The target was bacteriohemerythrin from Flexistipes.

Target sequence: MAIYSWKPSLSVGIDEIDSQHKQLIKYINDLSEIIDRKASQEEVRKIFDALFDYTRNHFSLEEKLMEKHDYPLYEAHKKAHDNFCDKVIAFFEDYLKGKPVEEKLVTYLGTWLITHIAKDDKDYEPFMKSAIEKESKSKWYQTLIKKIWKK

Starting binder sequence: MKKSSSTWEFMKAMMIFIITWLLKRNPHKNDKEITALLKEFAKTKDKKESIAILRKILKLLREKN

Predicted complex (target, then binder):
């Protein structure tokens, strides 16, 4: 059962970024579903690995584009991405204390992602949309995409 | 990808991933020491020793630049 769904209101007006947001939502829904049907730890780990790797690549692309185009709120946006990492570390510290973390981590990631897309990513649309659309055709961007997504 | 021990190994791998990612994003005065400890953490099999190494990493990571 899909807990999080894409809505047009989540769009940041940039097709490639919207596609990445849709894929992140799909990963979280898939993870929630396999945990609900009590899939093996191996299946759960595979989706977690894919989600975190995709998230890293997605954040890296956003940050490189913001930095290159001098987005005024770049440092605040980068801090929001750091907070995601800090929270994952906090869940590990809870795990070390013997707390169950998998389901709560999934719920946190889903809520965090939707909130982040709806506010932090949406905020950059009026400043970044035209520049990113033009940049998507550049050799710099094509090289960056290969570097980020082919790791 | 083993059974119950695989939960710990998964958490260990994810922690290495997240901390490595944070270091690449944010230059840190302790980068070399944290990186060396992450390599030691990855190789250490004993859970108690691994946790001790992780606590050192987190302490260094949380120091201000």
């Amino acid at each position: 059962m899909a807990i999080y769904s894409w809505k047009p209101s989540l769009s940041v007006g940039i097709d490639e970024i919207d596609s990445q947001h849709k894929q992140l939502i799909k990963y979280i829904n898939d993870l929630s579903e396999i945990i609900d049907r009590k899939a093996s730890q191996e299946e759960v780990r595979k989706i977690f690995d894919a989600l975190f790797d995709y998230t890293r690549n997605h954040f890296s692309l956003e940050e490189k584009l913001m930095e290159k185009h001098d987005y005024p709120l770049y440092e605040a946006h980068k801090k929001a991405h750091d907070n995601f990492c800090d929270k994952v570390i906090a869940f590990f510290e809870d795990y070390l204390k013997g707390k169950p973390v998998e389901e709560k981590l999934v719920t946190y990631l889903g809520t965090w992602l939707i909130t982040h897309i709806a506010k932090d990513d949406k905020d950059y649309e009026p400043f970044m949309k035209s520049a990113i659309e033009k940049e998507s055709k550049s050799k710099w961007y094509q090289t960056l995409i290969k570097k980020i997504w082919k790791k | 990808m083993k059974k119950s021990s695989s939960t710990w190994e998964f958490m260990k791998a994810m922690m290495i991933f997240i901390i490595t990612w944070l270091l690449k994003r944010n230059p840190h005065k302790n980068d070399k020491e944290i990186t060396a400890l992450l390599k030691e953490f990855a190789k250490t099999k004993d859970k108690k020793e691994s946790i001790a190494i992780l606590r050192k990493i987190l302490k260094l990571l949380r120091e201000k630049n």

Every structure and every judgement about binding below came from computational prediction, and none was measured.

## Variant 1: positions 14, 17 and 25

Together, M14→Y, F17→H and R25→T were predicted to diminish binding greatly. On the binder's first helix, M14 had rested against the target's F52 and F92, F17 against its F52, D53 and R56, and R25 had formed salt bridges with its E63 and D82. The variant could not be placed reliably, so no single swap could be blamed. The starting binder remained the working design.

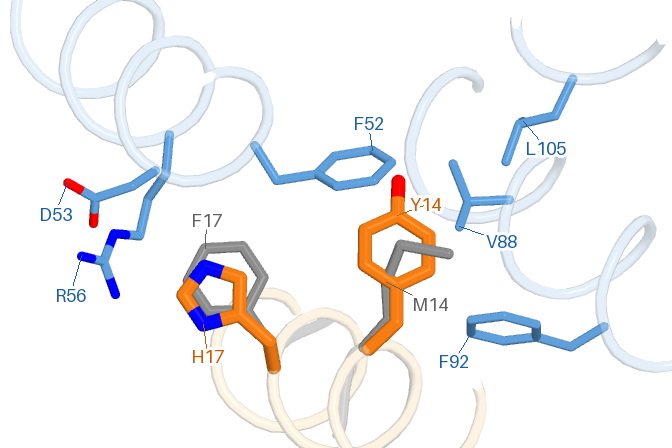
M14→Y and F17→H overlaid on the earlier pose, with old side chains gray, new ones orange and target residues, including F52, R56 and F92, blue. Only one of the repeated predictions is pictured each time, with dashes for its possible hydrogen bonds; a bond that most other predictions lack is treated as absent in the text.

## Variant 2: positions 3 and 6

The pair K3→F and S6→K was predicted to be harmful. F3, in the binder's opening loop, found the target's Y95 and E102, while position 6 still only grazed target Q41. Binder T7 lost its contact with that same tyrosine, so the new ring may merely have replaced existing packing.

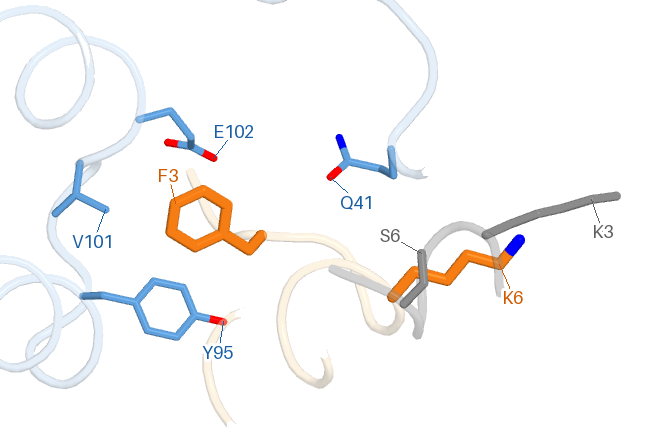
K3→F and S6→K near target Q41, Y95 and E102, with the old binder overlaid on the new pose.

## Variant 3: positions 6, 19 and 62

With S6→Q, I19→M and R62→K, the binder was predicted to bind worse. Q6 stayed peripheral, and K62, on the third helix, preserved the salt bridge to target E93. M19 settled against target I89, but binder M15 and L58 lost touch with it, possibly an unfavorable exchange.

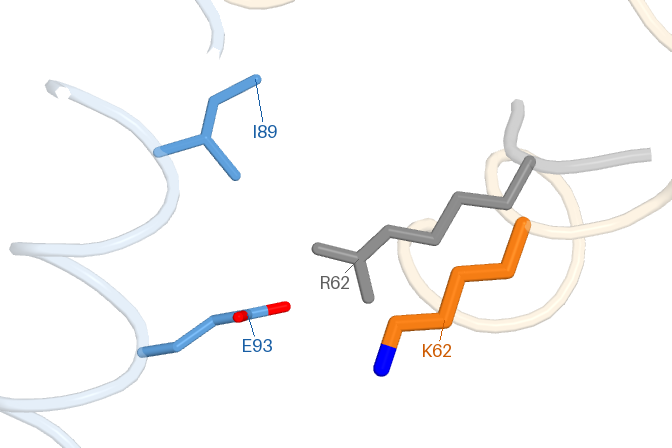
R62→K beside target I89 and E93.

## Variant 4: positions 1, 17 and 18

The swaps M1→Q, F17→R and I18→F were predicted to boost binding. The pose shifted, and R17 formed a salt bridge with target D49, despite lying near the target's positive R56. F18 retained the isoleucine's contacts with target C85, V88 and I89 and also reached R56 and F92, suggesting that a ring filled this largely hydrophobic patch more fully. Position 1 made no lasting contact. The swaps' separate contributions were unresolved, and all were carried into the working design.

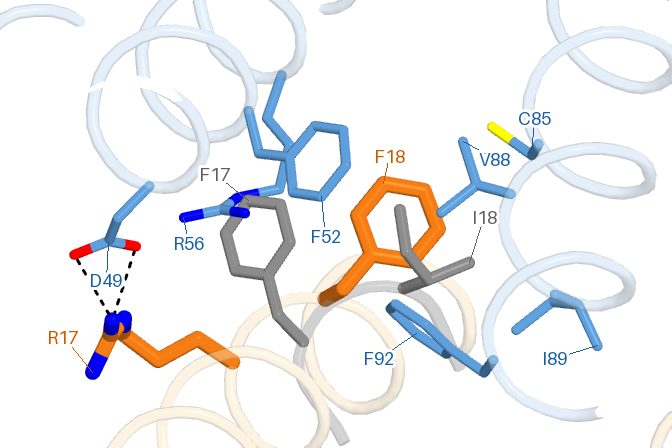
I18→F and F17→R among target D49, R56, C85, V88, I89 and F92.

## Variant 5: positions 25 and 58

A much weaker binder was expected from R25→G with L58→K. Glycine gave up the arginine's salt bridges to target E63 and D82 and its hydrogen bond to the backbone of target K78, and the pose moved. K58, on the third helix, gained a salt bridge to target E93, which apparently could not compensate.

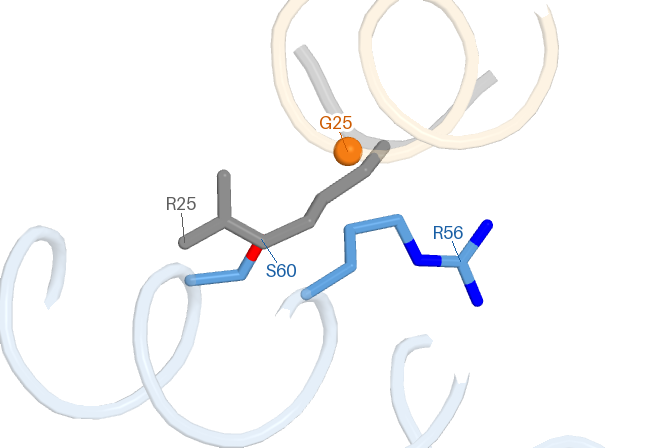
R25→G near target R56 and S60, with the old binder overlaid on the new pose.

## Variant 6: positions 7 and 50

Combining T7→E with S50→Q was predicted to be helpful. T7 had hydrogen-bonded to target R45; E7 still lay against that arginine, whose charge plausibly suited it, and hydrogen-bonded to target Y95. Q50 had no steady partner, although binder M15 and R55 now reached target L96. E7 seemed the likelier contributor, but was not tested alone. This variant became the working design.

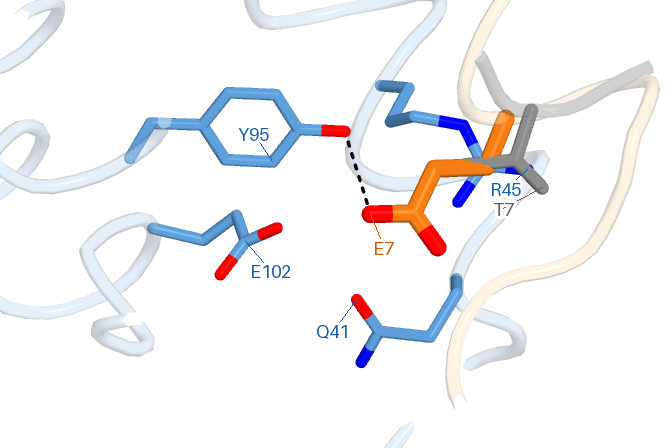
T7→E among target Q41, R45, Y95 and E102.

## Variant 7: positions 10 and 58

F10→I and L58→A were predicted to diminish binding. I10 kept target R45 but exchanged D49 for E42 and K46, and binder E7 lost its contacts with target R45 and Y95. The short A58 no longer reached target I89 or F92. Either disturbance could have mattered.

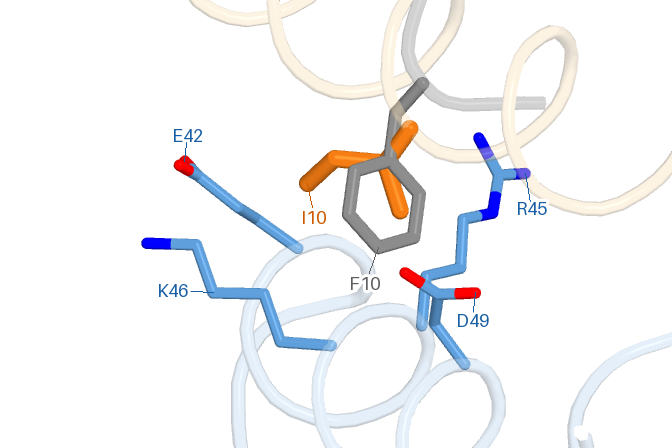
F10→I beside target E42, R45, K46 and D49.

## Variant 8: positions 10 and 18

The variant carrying F10→M and F18→L was predicted to bind far worse. M10 held on to target R45 but not D49. L18 still met target C85, V88 and I89, yet lost F52 and F92, consistent with a smaller side chain failing to span the hydrophobic patch.

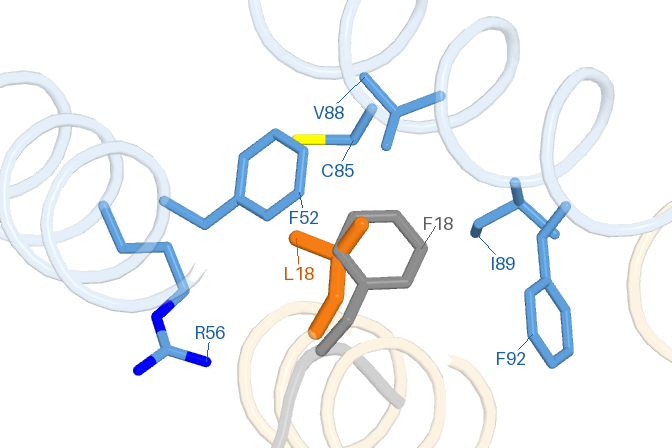
F18→L among target F52, C85, V88, I89 and F92.

## Variant 9: positions 17 and 62

R17→K with R62→A was predicted to be harmless, though no improvement. K17 kept the salt bridge to target D49 and added another to D53, while A62 gave up target I89 and E93. Either the bridge from position 62 was dispensable or the lysine offset its loss. The working design was unchanged.

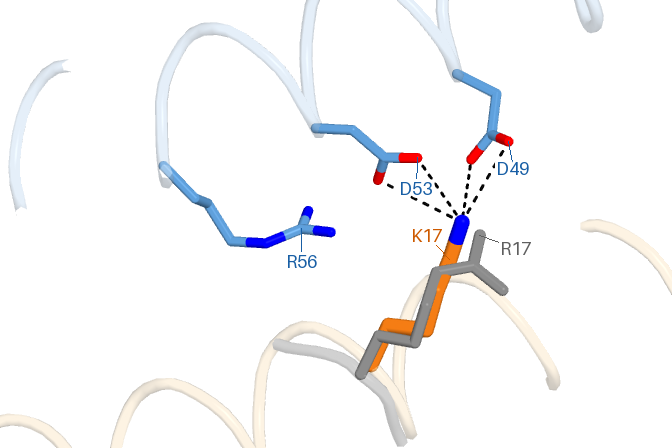
R17→K near target D49, D53 and R56.

## Variant 10: positions 3, 55 and 58

Predicted binding stayed about level after K3→F, R55→I and L58→A. F3 lay against target Y95, and I55, on the third helix, added target K97 to its contact with L96. A58 again lost target I89 and F92, so full packing from this position seemed unnecessary in this combination. The swaps were not retained.

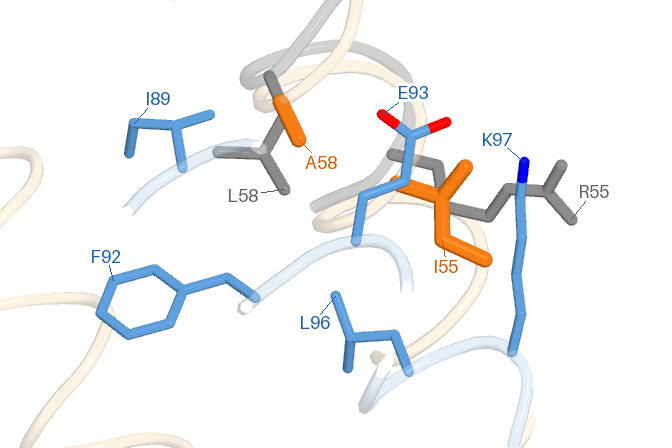
L58→A and R55→I facing target I89, F92, E93, L96 and K97.

## Variant 11: positions 3 and 18

K3→R and F18→M were predicted to be very harmful. R3 gained hydrogen bonds to the target backbone at Y95 and K99, while M18 kept most of the phenylalanine's partners but lost target I89. So modest a change in contacts hardly explained the drop, though a flexible chain may have filled the patch less well than a rigid ring.

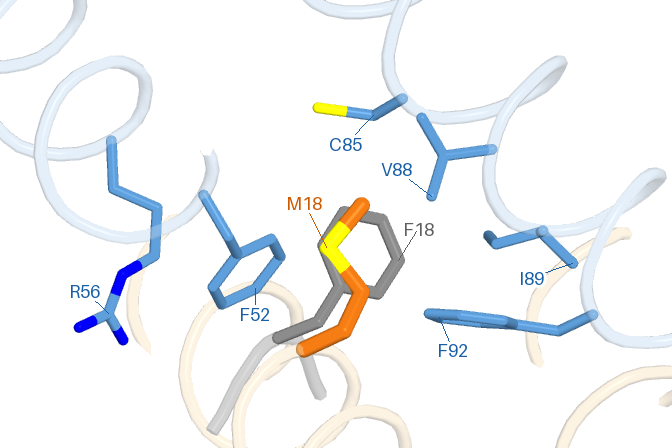
F18→M among target F52, C85, V88, I89 and F92.

## Variant 12: positions 15 and 25

Introducing M15→I and R25→K was expected to give a weaker binder. The shorter, branched I15 kept target F92 but lost Y95 and L96. K25 preserved the salt bridges to target E63 and D82, but lacked the hydrogen bond to target K78's backbone and sat near that residue's positive charge. Charge alone may not have reproduced the arginine's role.

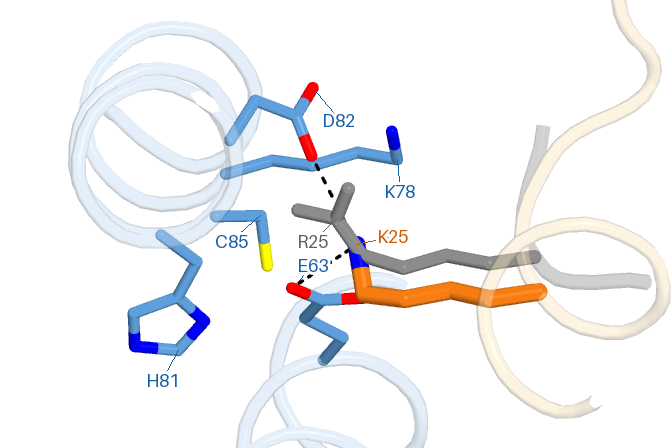
R25→K near target E63, K78 and D82.

## Variant 13: positions 18 and 21

The binder with F18→L and W21→F was predicted to bind worse. This time L18 touched the same target residues as F18. F21 kept target R56 but lost F59, C85 and the hydrogen bond to S60, as might be expected of a smaller ring without the indole NH.

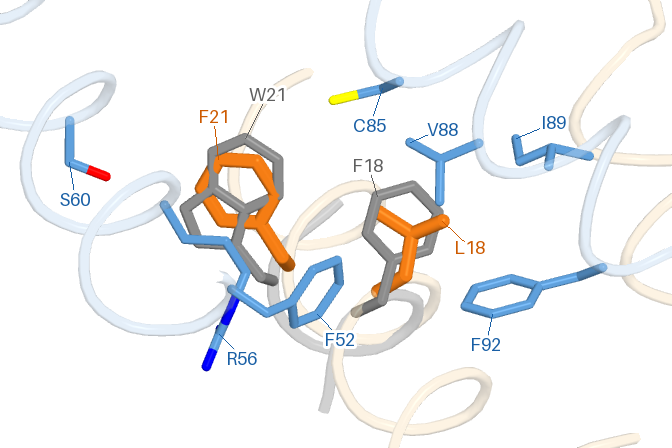
F18→L and W21→F facing target F52, R56, S60, C85 and F92.

## Variant 14: positions 17 and 18

A large loss of binding was predicted for R17→E with F18→Y. No dependable pose emerged, leaving only chemical inference. Glutamate put a negative charge where arginine had paired with target D49, and tyrosine brought a hydroxyl to the position that had faced the target's hydrophobic patch.

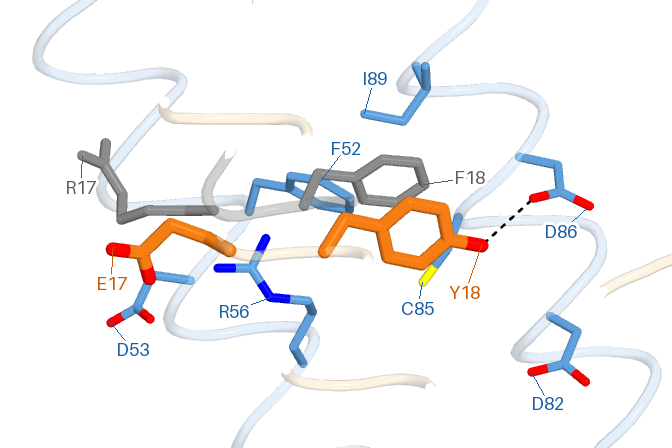
F18→Y and R17→E near target F52, D53, R56, C85 and I89.

## Variant 15: positions 3, 15 and 58

K3→F, M15→I and L58→A were together predicted to be harmful. F3 and A58 only brushed the target, and I15 lost target Y95, as did binder W8 and the hydrogen bond from E7. Because K3→F and L58→A had been tolerated alongside R55→I, suspicion fell on M15→I, although the isoleucine at 55 might have masked their cost.

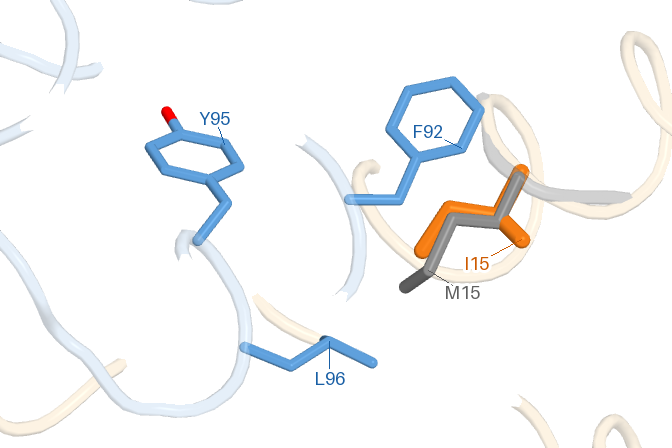
M15→I beside target F92, Y95 and L96.

## Variant 16: positions 10, 58 and 59

The swaps F10→L, L58→F and K59→L were predicted to be neutral overall. L10 maintained contact with target R45 and D49 and added K46. F58 extended to target L96, while binder position 59 remained marginal. The broader packing brought no evident advantage, and the working design stood.

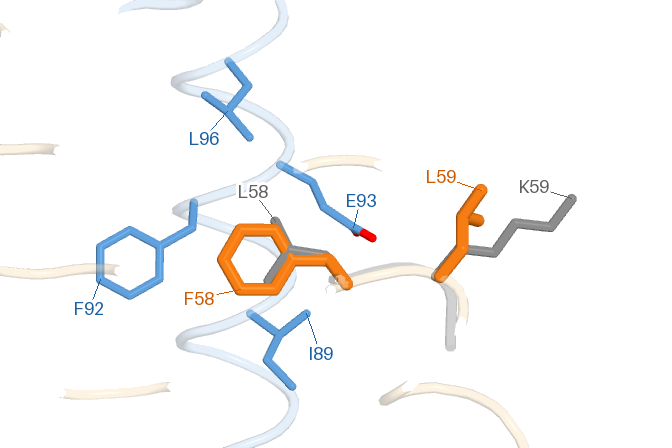
L58→F and K59→L near target I89, F92, E93 and L96.

## Variant 17: positions 25, 51 and 54

With R25→E, I51→L and L54→A, a far weaker binder was expected. E25 lost the arginine's salt bridges and placed a negative charge near target E63, making repulsion a likely cause. On the third helix, A54 still touched target L96, whereas L51 scarcely reached it.

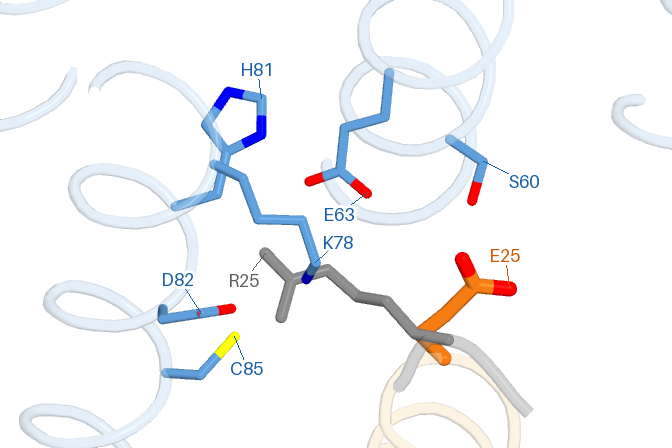
R25→E near target E63, K78 and D82.

## Variant 18: positions 14, 15 and 21

M14→H, M15→R and W21→Q were predicted to diminish binding sharply. The methionines had covered the target's F48, F52, F92, Y95 and L96, and the tryptophan its F59 and C85. Polar replacements probably suited these nonpolar surfaces poorly, but no trustworthy pose was available to show it.

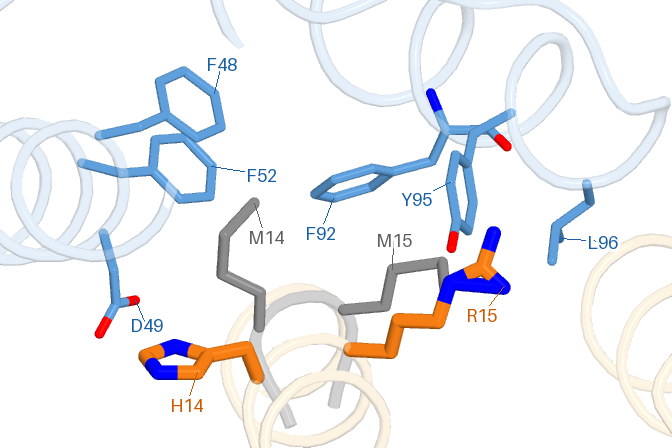
M14→H and M15→R overlaid on the earlier pose, near target F48, F52, F92, Y95 and L96.

## Variant 19: positions 18 and 51

The combination of F18→L and I51→V was predicted to bind much worse. L18 retained the phenylalanine's partners, V51 nearly lost target L96, and binder F10 and M14 slipped off target D49. These contacts did not readily account for so large a fall, although it matched the poor outcome of every variant that replaced F18.

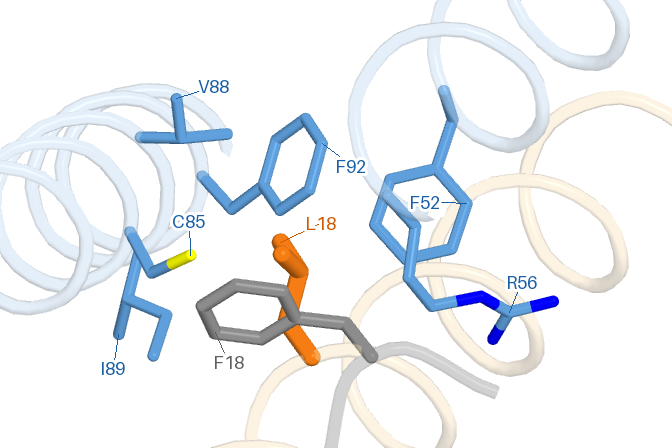
F18→L facing target F52, C85, V88, I89 and F92.

## The resulting design and the target's preferences

Variant 6 was the best overall, carrying M1→Q, T7→E, F17→R, I18→F and S50→Q. It had a confidently modelled interface and was predicted to bind far better than the starting binder.

Final binder sequence: QKKSSSEWEFMKAMMIRFITWLLKRNPHKNDKEITALLKEFAKTKDKKEQIAILRKILKLLREKN

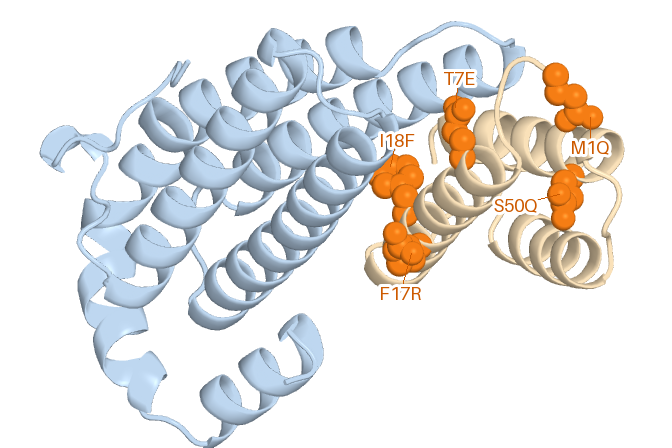
The final complex, with the target pale blue, the binder pale orange and side chains that differ from the start as orange spheres.

The predictions favored a first helix with a hydrophobic center and charged or hydrogen-bonding residues around it, though swaps were always tested in combination. At binder position 18, they favored phenylalanine against the target's F52, C85, V88, I89 and F92. Methionines at 14 and 15 covered the neighboring aromatic surface, and tryptophan at 21 combined packing with a hydrogen bond to target S60. Arginine was preferred at 25, facing target E63, D82 and the K78 backbone, and either arginine or lysine suited 17, beside target D49. Glutamate at 7 appeared to fit between target R45 and Y95. Position 10 accepted phenylalanine or leucine, and the third helix was more forgiving at 55, 58 and 62.

The predictions argued against replacing F18, shortening M15 or W21, making positions 14 and 15 polar, removing the positive charge at 25 or putting an acid at 17. Added contacts from the opening loop brought no predicted gain.